# Mutations at the interface between an antibody Fv and a Dictyostelium MATH domain

The target is the MATH domain of the TNF receptor-associated factor family protein DDB_G0285149 from Dictyostelium discoideum: KYSNQWVIENWMQKVIDIPNDEVTSTKRVSCPMFYFNSRKYNVSCFPNGFTPANKDYISLYLHLHEASPNINIKFSFEIVNSDPTKSIKKEKNSYFQNDKGIGWEKFAECKTINTLGEGFVVGNKLTIKFEI

The starting binder is an antibody Fv: VH: QVQLVQSGAEVKKPGASVKVSCKASGYDITDFPMHWVRQAPGQGLEWMGYIYPKLNKIKYNEKFRGKATMTSDTSASTAYMELSSLRSDDTAVYYCARQAFLGKYLQYWGQGTTVTVSS VL: DIVMTQSPSTLSASVGDRVTITCKASQDIENHLAWYQQKPGKAPKLLISDASNLESGVPSRFSGSGSGTEFTLTISSLQPDDFATYFCQQTYKSPATFGQGTKLEIK

Backbone model:
């Protein structure tokens, strides 16, 4: 098992960036690459959705940087709240194929996450935990 | 494995049209934008546009609007690019290329289709 | 349109040399830059995405750096297989323009 947390700095600036009208060209923030079991991964966050059609949601993807991957992975993402009972965690088992990222186009509503005082955005930072 | 196999070379006269095919295997073509890139003899690469079947979205480089028409047949796992009213300066190699899932960079390329326009 | 300018246009080098190719964008493109290698008669091959992320299967002697408007591709110790033409491409907005190319030749 691998687990880590990713603190996204200057979160509200990333939210207010105007997305490109192009299909996969909304704002993307990615964590540094990491290795697990000799495979290279990272996590990407789309604060305004993966595509313009997802503009009211935060999208989260796990990406395996490997040509022609053939592996089934159980993984989770958690957007951390200062009250642990309010954290949003989702888990699923997915198959990596043809370099397609796995995850959620609609992980959490932007309004839920970005409302000040609700405990998700603290000090202009958003914390994402992930486990593989 | 992801593979993009394009149709064979074409020799055309000015005024004709040509339809280049790009057959994809190893993935579902609805999930990724397919780009077209041209390379005239001795020249660099020129982005022509993309088609993204999942969203029914097509984006053309304005330079090629009216010249190129991009379509797809998802049941045949094939993307197409048709060039109309061919002129000698349309002579080039035309590539299809599949975009990455999480970024606009082009991970997999077809072998290229040479289109020669001569009178 | 965002203009991508590569330098030099042609570079002569020997096996074992360290070489650097530069790509300059006409406006800030953050880190949204890709590098491709193309050999005669072949399709381009992706080397680097997001300015510095080495693609799977690409030798570690290739590296990329830069952000904003200036980017570099570095080959730390040239091998015979590296003599080719190299293109940068901005992936920030449409049209996704390429640089004019840098031809790397045997000295």
């Amino acid at each position: 098992k691998y687990s880590n947390q990713w603190v996204i700095e200057n979160w509200m600036q990333k939210v207010i960036d105007i997305p490109n009208d192009e299909v996969t060209s909304t704002k993307r923030v990615s964590c540094p690459m990491f290795y697990f079991n000799s495979r290279k991964y990272n996590v990407s966050c789309f604060p305004n959705g993966f595509t313009p059609a997802n503009k009211d949601y935060i999208s989260l993807y796990l990406h395996l940087h490997e040509a022609s991957p053939n592996i089934n992975i159980k993984f989770s993402f958690e957007i951390v709240n200062s009250d642990p009972t309010k954290s949003i965690k989702k888990e699923k088992n997915s198959y990596f194929q043809n370099d397609k990222g796995i995850g959620w186009e609609k992980f959490a509503e932007c309004k839920t996450i970005n409302t000040l005082g609700e405990g998700f955005v603290v000090g202009n930072k958003l914390t994402i935990k992930f486990e593989i | 494995q992801v593979q993009l196999v394009q149709s064979g070379a074409e020799v055309k006269k000015p005024g004709a049209s040509v339809k280049v095919s790009c057959k994809a295997s190893g993935y579902d073509i609805t999930d990724f934008p397919m780009h077209w890139v041209r390379q005239a003899p001795g020249q660099g690469l020129e982005w022509m546009g993309y088609i993204y079947p999942k969203l029914n979205k097509i984006k053309y480089n304005e330079k090629f609007r009216g010249k190129a028409t991009m379509t797809s047949d998802t049941s045949a796992s094939t993307a197409y690019m048709e060039l109309s009213s061919l002129r000698s300066d349309d002579t080039a190699v035309y590539y299809c290329a599949r975009q990455a899932f999480l970024g606009k960079y082009l991970q997999y390329w077809g072998q290229g289709t040479t289109v020669t326009v001569s009178s | 349109d965002i203009v991508m300018t590569q330098s030099p246009s042609t570079l002569s080098a020997s096996v074992g040399d360290r070489v650097t190719i530069t790509c300059k964008a006409s406006q800030d493109i953050e880190n949204h830059l890709a590098w491709y290698q193309q050999k005669p008669g072949k399709a381009p091959k992706l080397l680097i995405s997001d300015a510095s992320n080495l693609e799977s299967g690409v030798p570690s002697r290739f590296s990329g750096s830069g952000s904003g408007t200036e980017f570099t591709l570095t080959i730390s110790s040239l091998q015979p297989d590296d003599f080719a033409t190299y293109f940068c491409q901005q992936t920030y907005k449409s049209p996704a323009t390429f640089g004019q190319g840098t031809k790397l030749e045997i000295k």

Numbering is sequential along each chain. Binder residues are marked heavy or light, and unmarked residues belong to the target. All structures and outcomes are computed rather than measured, with each effect drawn from a comparison of predicted interfaces.

The site combines an aromatic patch (F46, F50, Y61 and H63) with loops spanning E22 to R28 and Q97 to G101. Initially, heavy F101 and L102 in CDR-H3 cover the patch, CDR-H2 gathers around V23, and CDR-H1 meets N98 and K100. Light E30 and D50 form salt bridges with K27 and R28, respectively. Each design is made from, and compared with, the best so far, called the template.

## Heavy K104Y and light S94T

With heavy K104Y and light S94T, the binder is predicted to hold the target more loosely. In CDR-H3, the lysine's salt bridge with E22 gives way to tyrosine packing against E22 and V23. In CDR-L3, threonine keeps the serine's side-chain hydrogen bond to E22 but loses the backbone one. The pose shifts, and neither mutation can be blamed alone.

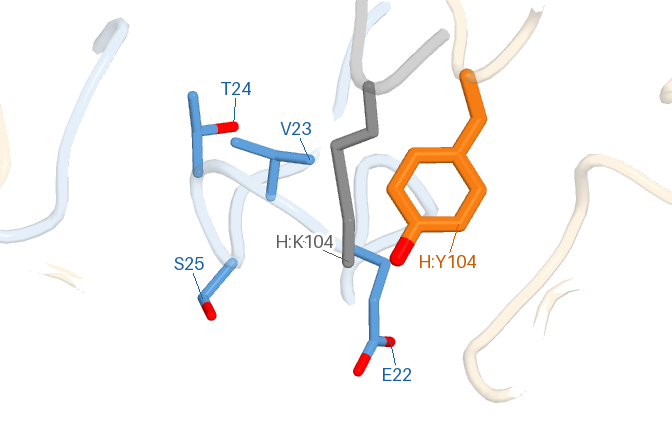
Heavy K104Y beside E22, V23, T24 and S25, with the old side chain gray, the new one orange and target residues blue. Dashes in these pictures mark polar contacts in a single prediction; the discussion ignores those that don't recur across predictions.

## Heavy F32S and light Y92S

Introducing heavy F32S and light Y92S sharply lowers predicted affinity. Heavy F32 in CDR-H1 rests against N98 and K100 in the template, whereas light Y92 in CDR-L3 has no consistent contact. Replacing both rings with serine may remove packing and loop support, but the variant has no reliable pose to inspect.

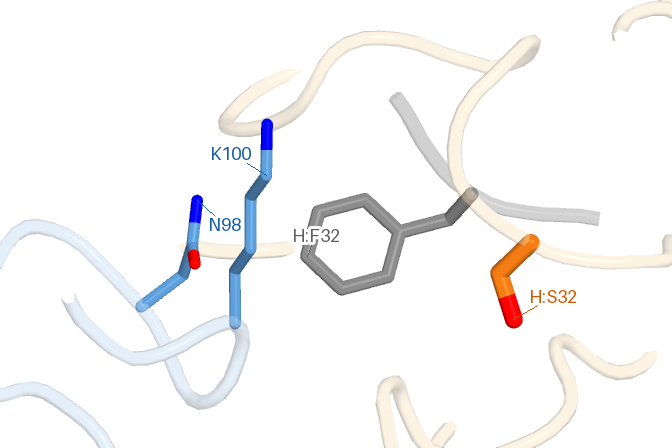
Heavy F32S with N98 and K100.

## Heavy Q99S, heavy L102S and light L54Q

In the variant carrying heavy Q99S, heavy L102S and light L54Q, the modelled interaction is probably weakened. Heavy 99 loses its hydrogen bond to T24. Serine at heavy 102 still reaches F46 but gives up Y61, H63 and the backbone hydrogen bond to R28, suggesting that it is too small for the patch. The pose also moves, and light 54 in CDR-L2 loses its backbone bond to K40.

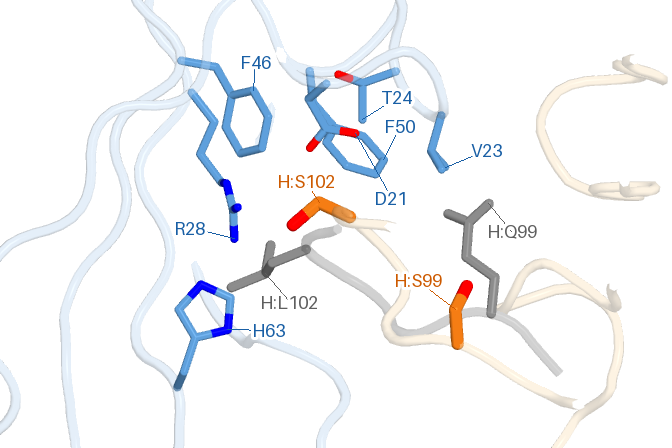
Heavy L102S and Q99S with target residues including T24, R28, F46 and H63.

## Heavy Y52F and light H32Y

What heavy Y52F and light H32Y do to predicted binding is reduce it greatly. In the template, heavy Y52 lies against V23, and light H32 in CDR-L1 only grazes R28. One mutation removes a hydroxyl and the other enlarges a ring, but without a dependable pose the loss remains unexplained.

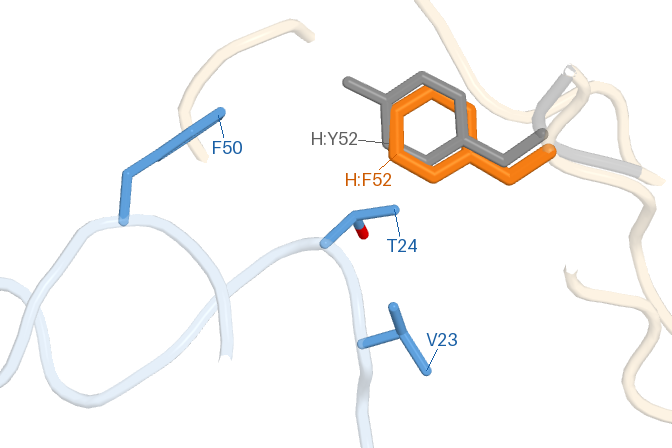
Heavy Y52F with V23, T24 and F50.

## Heavy F101H, K104Y and Y105E

With heavy F101H, K104Y and Y105E, the binder is predicted to bind more tightly. Histidine at heavy 101 gives up F50 and Y61, stays against K100 and G101, and adds a hydrogen bond to the G101 backbone. Tyrosine at heavy 104 exchanges the salt bridge for hydrogen bonds to E22 and the T24 backbone, and leans on T26. At heavy 105, a tyrosine that scarcely reaches H63 becomes a glutamate paired with the positive R28.

These polar contacts plausibly outweigh the lost packing, although this design alone cannot apportion the gain. It replaces the starting binder as the template.

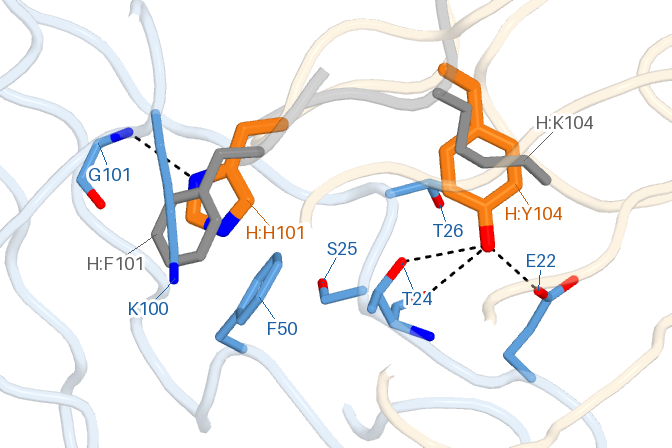
Heavy F101H and K104Y with target residues including E22, T24, T26, K100 and G101.

## Heavy L102M and G103E

Introducing heavy L102M and G103E lowers the expected affinity. Methionine retains the leucine's contacts with F46, F50 and Y61, adding H63 and a backbone hydrogen bond to R28. Glutamate forms a salt bridge with R28, which the glycine only brushes. These gains do not explain the result, but the pose shifts, and the loop may need glycine's backbone freedom.

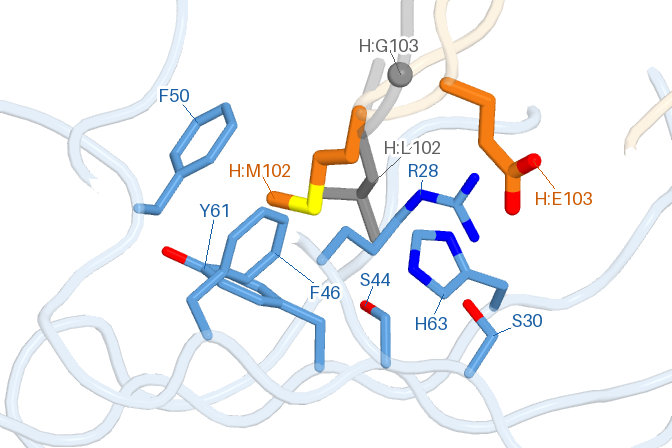
Heavy L102M and G103E with target residues including R28, F46, F50, Y61 and H63.

## Heavy F32K, heavy H101W and light Y92Q

In the variant with heavy F32K, heavy H101W and light Y92Q, the computed interaction is much weaker. In the template, heavy F32 contacts D99 and K100, heavy H101 bonds to G101, and light Y92 makes backbone hydrogen bonds to T26 and K27. No trustworthy pose emerges, so repulsion between the new lysine and K100, or crowding by tryptophan, is only conjecture.

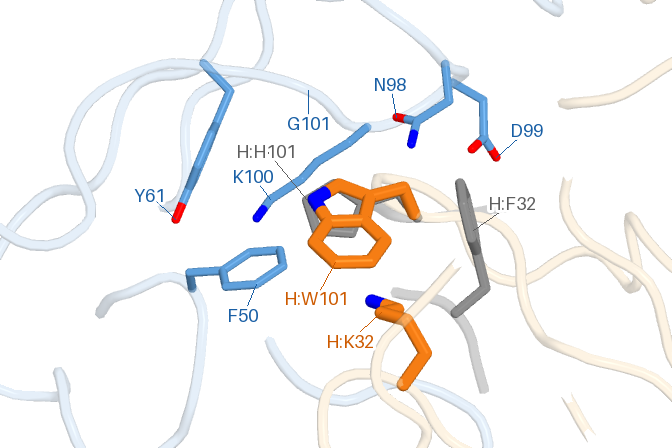
Heavy H101W and F32K with F50, Y61 and N98 to G101.

## Heavy H101F and Y104K

Relative to the template, heavy H101F and Y104K do essentially nothing to predicted binding. Phenylalanine regains F50 and Y61 at the cost of the hydrogen bond to G101. Lysine restores the E22 salt bridge and bonds to both the backbone and side chain of T24.

The template stays, but the comparison is instructive. This variant differs from the starting binder only by heavy Y105E, so that mutation appears sufficient for the earlier gain.

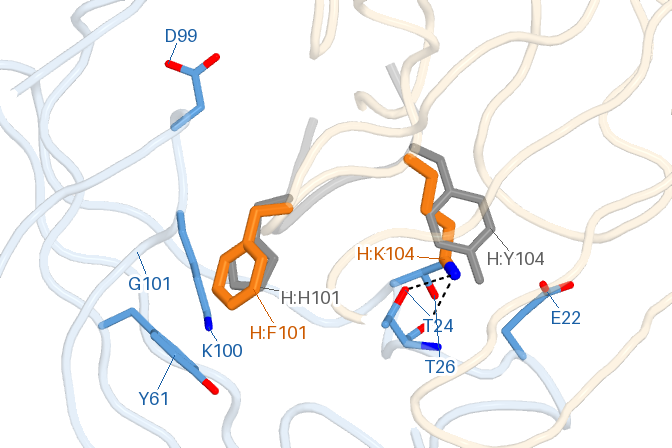
Heavy H101F and Y104K with target residues including E22, T24, Y61 and G101.

## Heavy N56G and Y104L

With heavy N56G and Y104L, the binder is expected to bind far more loosely. Heavy 56 in CDR-H2 has no lasting contact before or after. Leucine at heavy 104 cannot make the tyrosine's hydrogen bonds to E22 and T24, and it lies against D21 in an altered pose. Losing those bonds is a plausible cause, though glycine could also loosen CDR-H2.

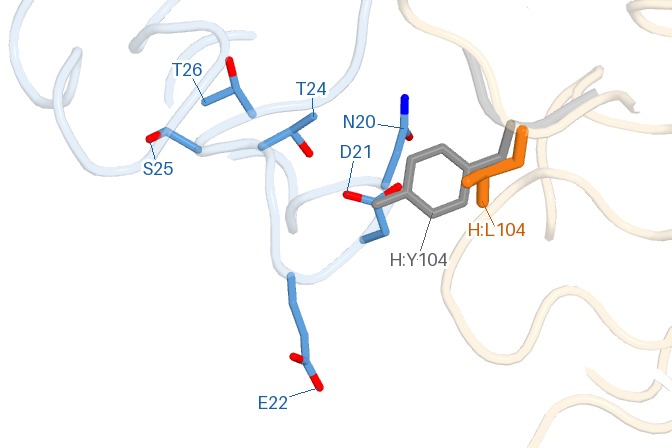
Heavy Y104L with target residues including D21, E22, T24 and T26.

## Heavy Y104N, heavy L106F and light S94T

Introducing heavy Y104N, heavy L106F and light S94T leaves predicted affinity about the same. Asparagine keeps the bond to the T24 backbone while losing E22 and T26, and heavy 106 still has no stable contact. Light 94 loses its hydrogen bonds to E22. The pose shifts to bring heavy P33, H35 and Y50 against T24, which may compensate. These mutations are not carried forward.

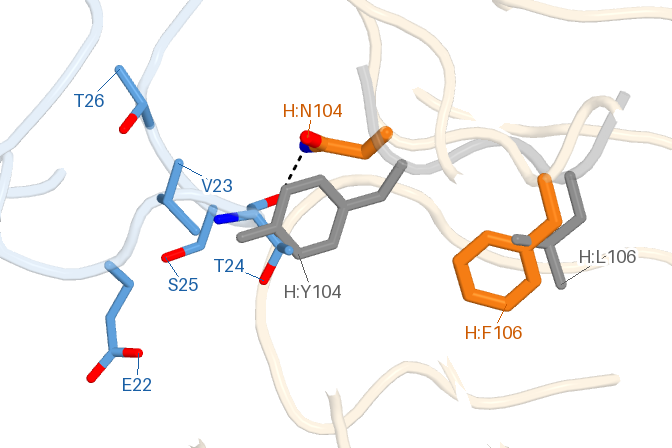
Heavy Y104N and L106F with E22 to T26.

## Heavy Y104K and light S94A

In the variant with heavy Y104K and light S94A, the modelled interaction is strengthened. Lysine preserves the tyrosine's contacts with T26 and the T24 backbone, adds a hydrogen bond to the T24 side chain, and forms a salt bridge with E22. Alanine, lacking a hydroxyl, keeps only the backbone bond to E22. Elsewhere, heavy H101 reaches F50 and Y61.

A flexible, positive donor seems well suited to this acidic, hydroxyl-rich stretch of loop, although the two mutations are not separated. This design becomes the template.

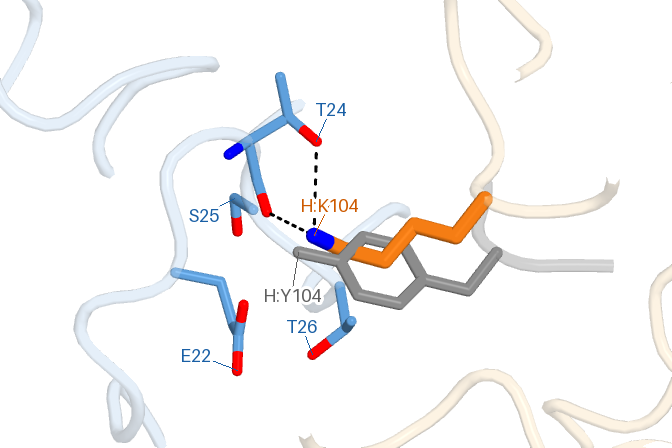
Heavy Y104K with E22, T24, S25 and T26.

## Heavy Y50Q and L102E

The effect of heavy Y50Q and L102E on predicted binding is to reduce it. Glutamine keeps the tyrosine's contact with V23 and adds a hydrogen bond to D21. Glutamate stays on F46, Y61 and H63 and bonds to the G101 backbone, but loses F50. Burying a charge among aromatic rings may be costly, as may the loss of V23 packing by heavy L55 and K57 and of the salt bridge from heavy K104 to E22.

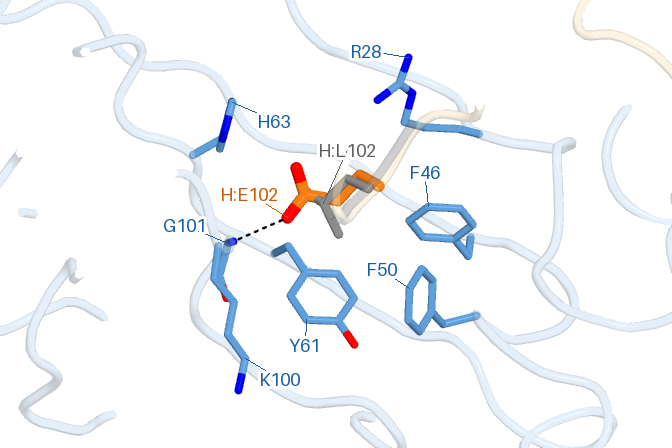
Heavy L102E with target residues including R28, F46, F50, Y61 and H63.

## Light A94T

With light A94T, the binder is predicted to hold the target more tightly. Threonine retains the backbone hydrogen bond to E22 and adds both a side-chain bond and packing against it. Its hydroxyl and methyl groups offer a likely explanation, although contacts elsewhere also rearrange. Here the gain belongs to a single mutation, which joins the template.

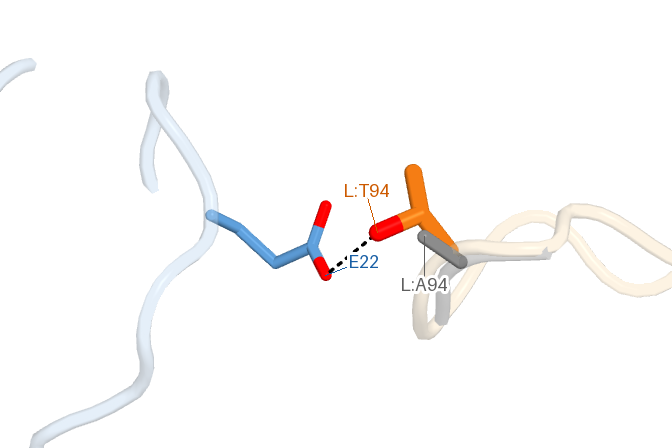
Light A94T with E22.

## Light N31K and K93R

Introducing light N31K and K93R lowers the computed affinity. Light 31 in CDR-L1 makes no persistent contact as either residue. At light 93, a lysine that skims E22 becomes an arginine resting on P19. These local changes explain little, but the heavy chain loses some packing with V23, N98 and K100, which may matter more.

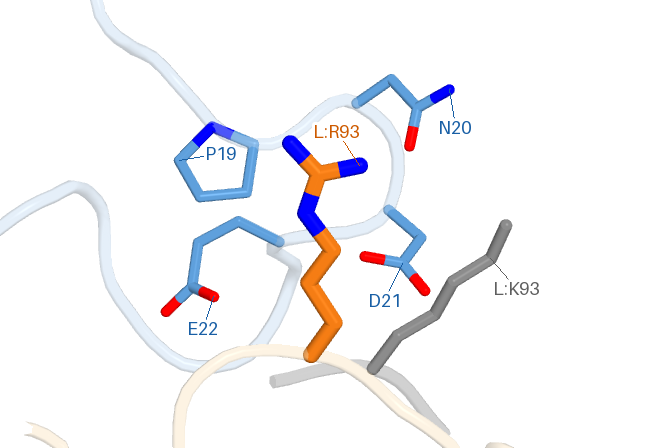
Light K93R with P19, N20, D21 and E22.

## Heavy Q107T, light Y92E and light K93R

In the variant with heavy Q107T, light Y92E and light K93R, the predicted interaction is roughly preserved. Heavy 107 remains at the fringe of D99. Light 92 and 93, both marginal in the template, now form salt bridges with K27 and D17, respectively. However, light E92 also approaches the negative D17 and the pose shifts, which may cancel the benefit. The template is unchanged.

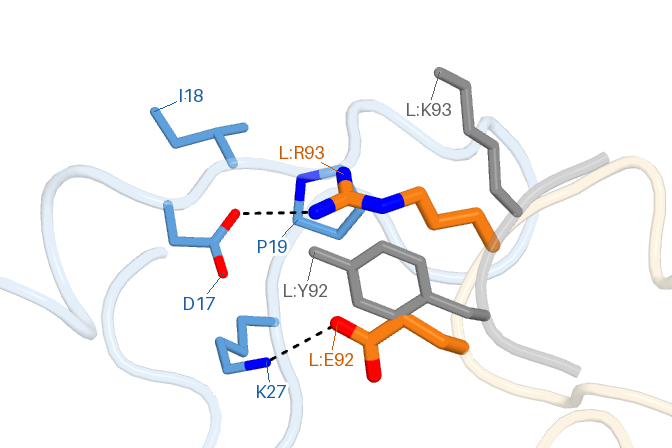
Light Y92E and K93R with D17, I18, P19 and K27, with the old binder laid onto the new pose.

## Heavy H101F and K104H

What heavy H101F and K104H do to modelled binding is reduce it severely. Phenylalanine gains Y61 but loses the hydrogen bond to G101. Histidine at heavy 104 gives up the lysine's bonds to T24, instead meeting V23 and bonding to S25 as the pose moves. Since phenylalanine is tolerated at heavy 101 in earlier designs, heavy K104H is the likelier cause, though it is not tested alone.

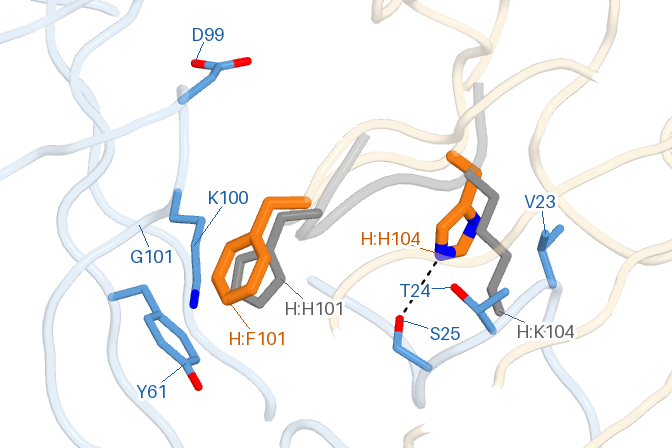
Heavy H101F and K104H with target residues including V23, T24, S25, Y61 and G101.

## Heavy F101H, heavy Y105E and light S94T together

The best design overall is the template produced by light A94T: VH: QVQLVQSGAEVKKPGASVKVSCKASGYDITDFPMHWVRQAPGQGLEWMGYIYPKLNKIKYNEKFRGKATMTSDTSASTAYMELSSLRSDDTAVYYCARQAHLGKELQYWGQGTTVTVSS VL: DIVMTQSPSTLSASVGDRVTITCKASQDIENHLAWYQQKPGKAPKLLISDASNLESGVPSRFSGSGSGTEFTLTISSLQPDDFATYFCQQTYKTPATFGQGTKLEIK

It differs from the start by heavy F101H, heavy Y105E and light S94T, heavy 104 having returned to lysine. It is predicted to bind far better than the starting binder, and its interface is modelled with confidence.

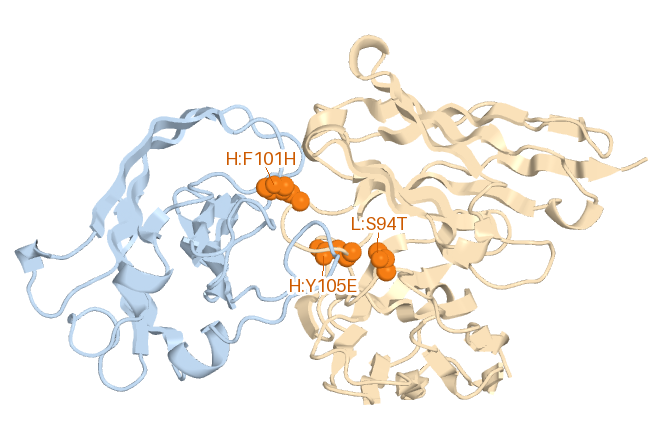
The whole final complex, with the target pale blue, the binder pale orange and side chains that differ from the start as orange spheres.

## What the target wants from a binder

The predictions favor a CDR-H3 that covers the aromatic patch and hydrogen-bonds to the neighbouring loops. Leucine suits heavy 102, next to glycine at heavy 103, while heavy 101 accepts histidine or phenylalanine against K100 and G101. Heavy 104 does best with a donor that reaches T24, notably lysine, with tyrosine and asparagine workable in some combinations. Glutamate is favored at heavy 105, although its salt bridge with R28 is not evident in the final interface.

Around this core, the predictions favor threonine at light 94 where the pose lets it engage E22 fully; the two earlier designs containing it alongside other mutations bring no gain. They also favor keeping heavy F32 against N98 and K100, CDR-H2 packing around V23, and acidic residues at heavy 31, light 30 and light 50 opposite K100, K27 and R28.

The changes to avoid are less certain, because each comes with other mutations. Predicted binding falls in designs that remove the ring at heavy 32, pair heavy Y52F with light H32Y, put leucine or histidine at heavy 104, or replace heavy L102 with methionine, glutamate or probably serine. Extra salt bridges do not by themselves assure a predicted gain, particularly when the pose shifts as they form.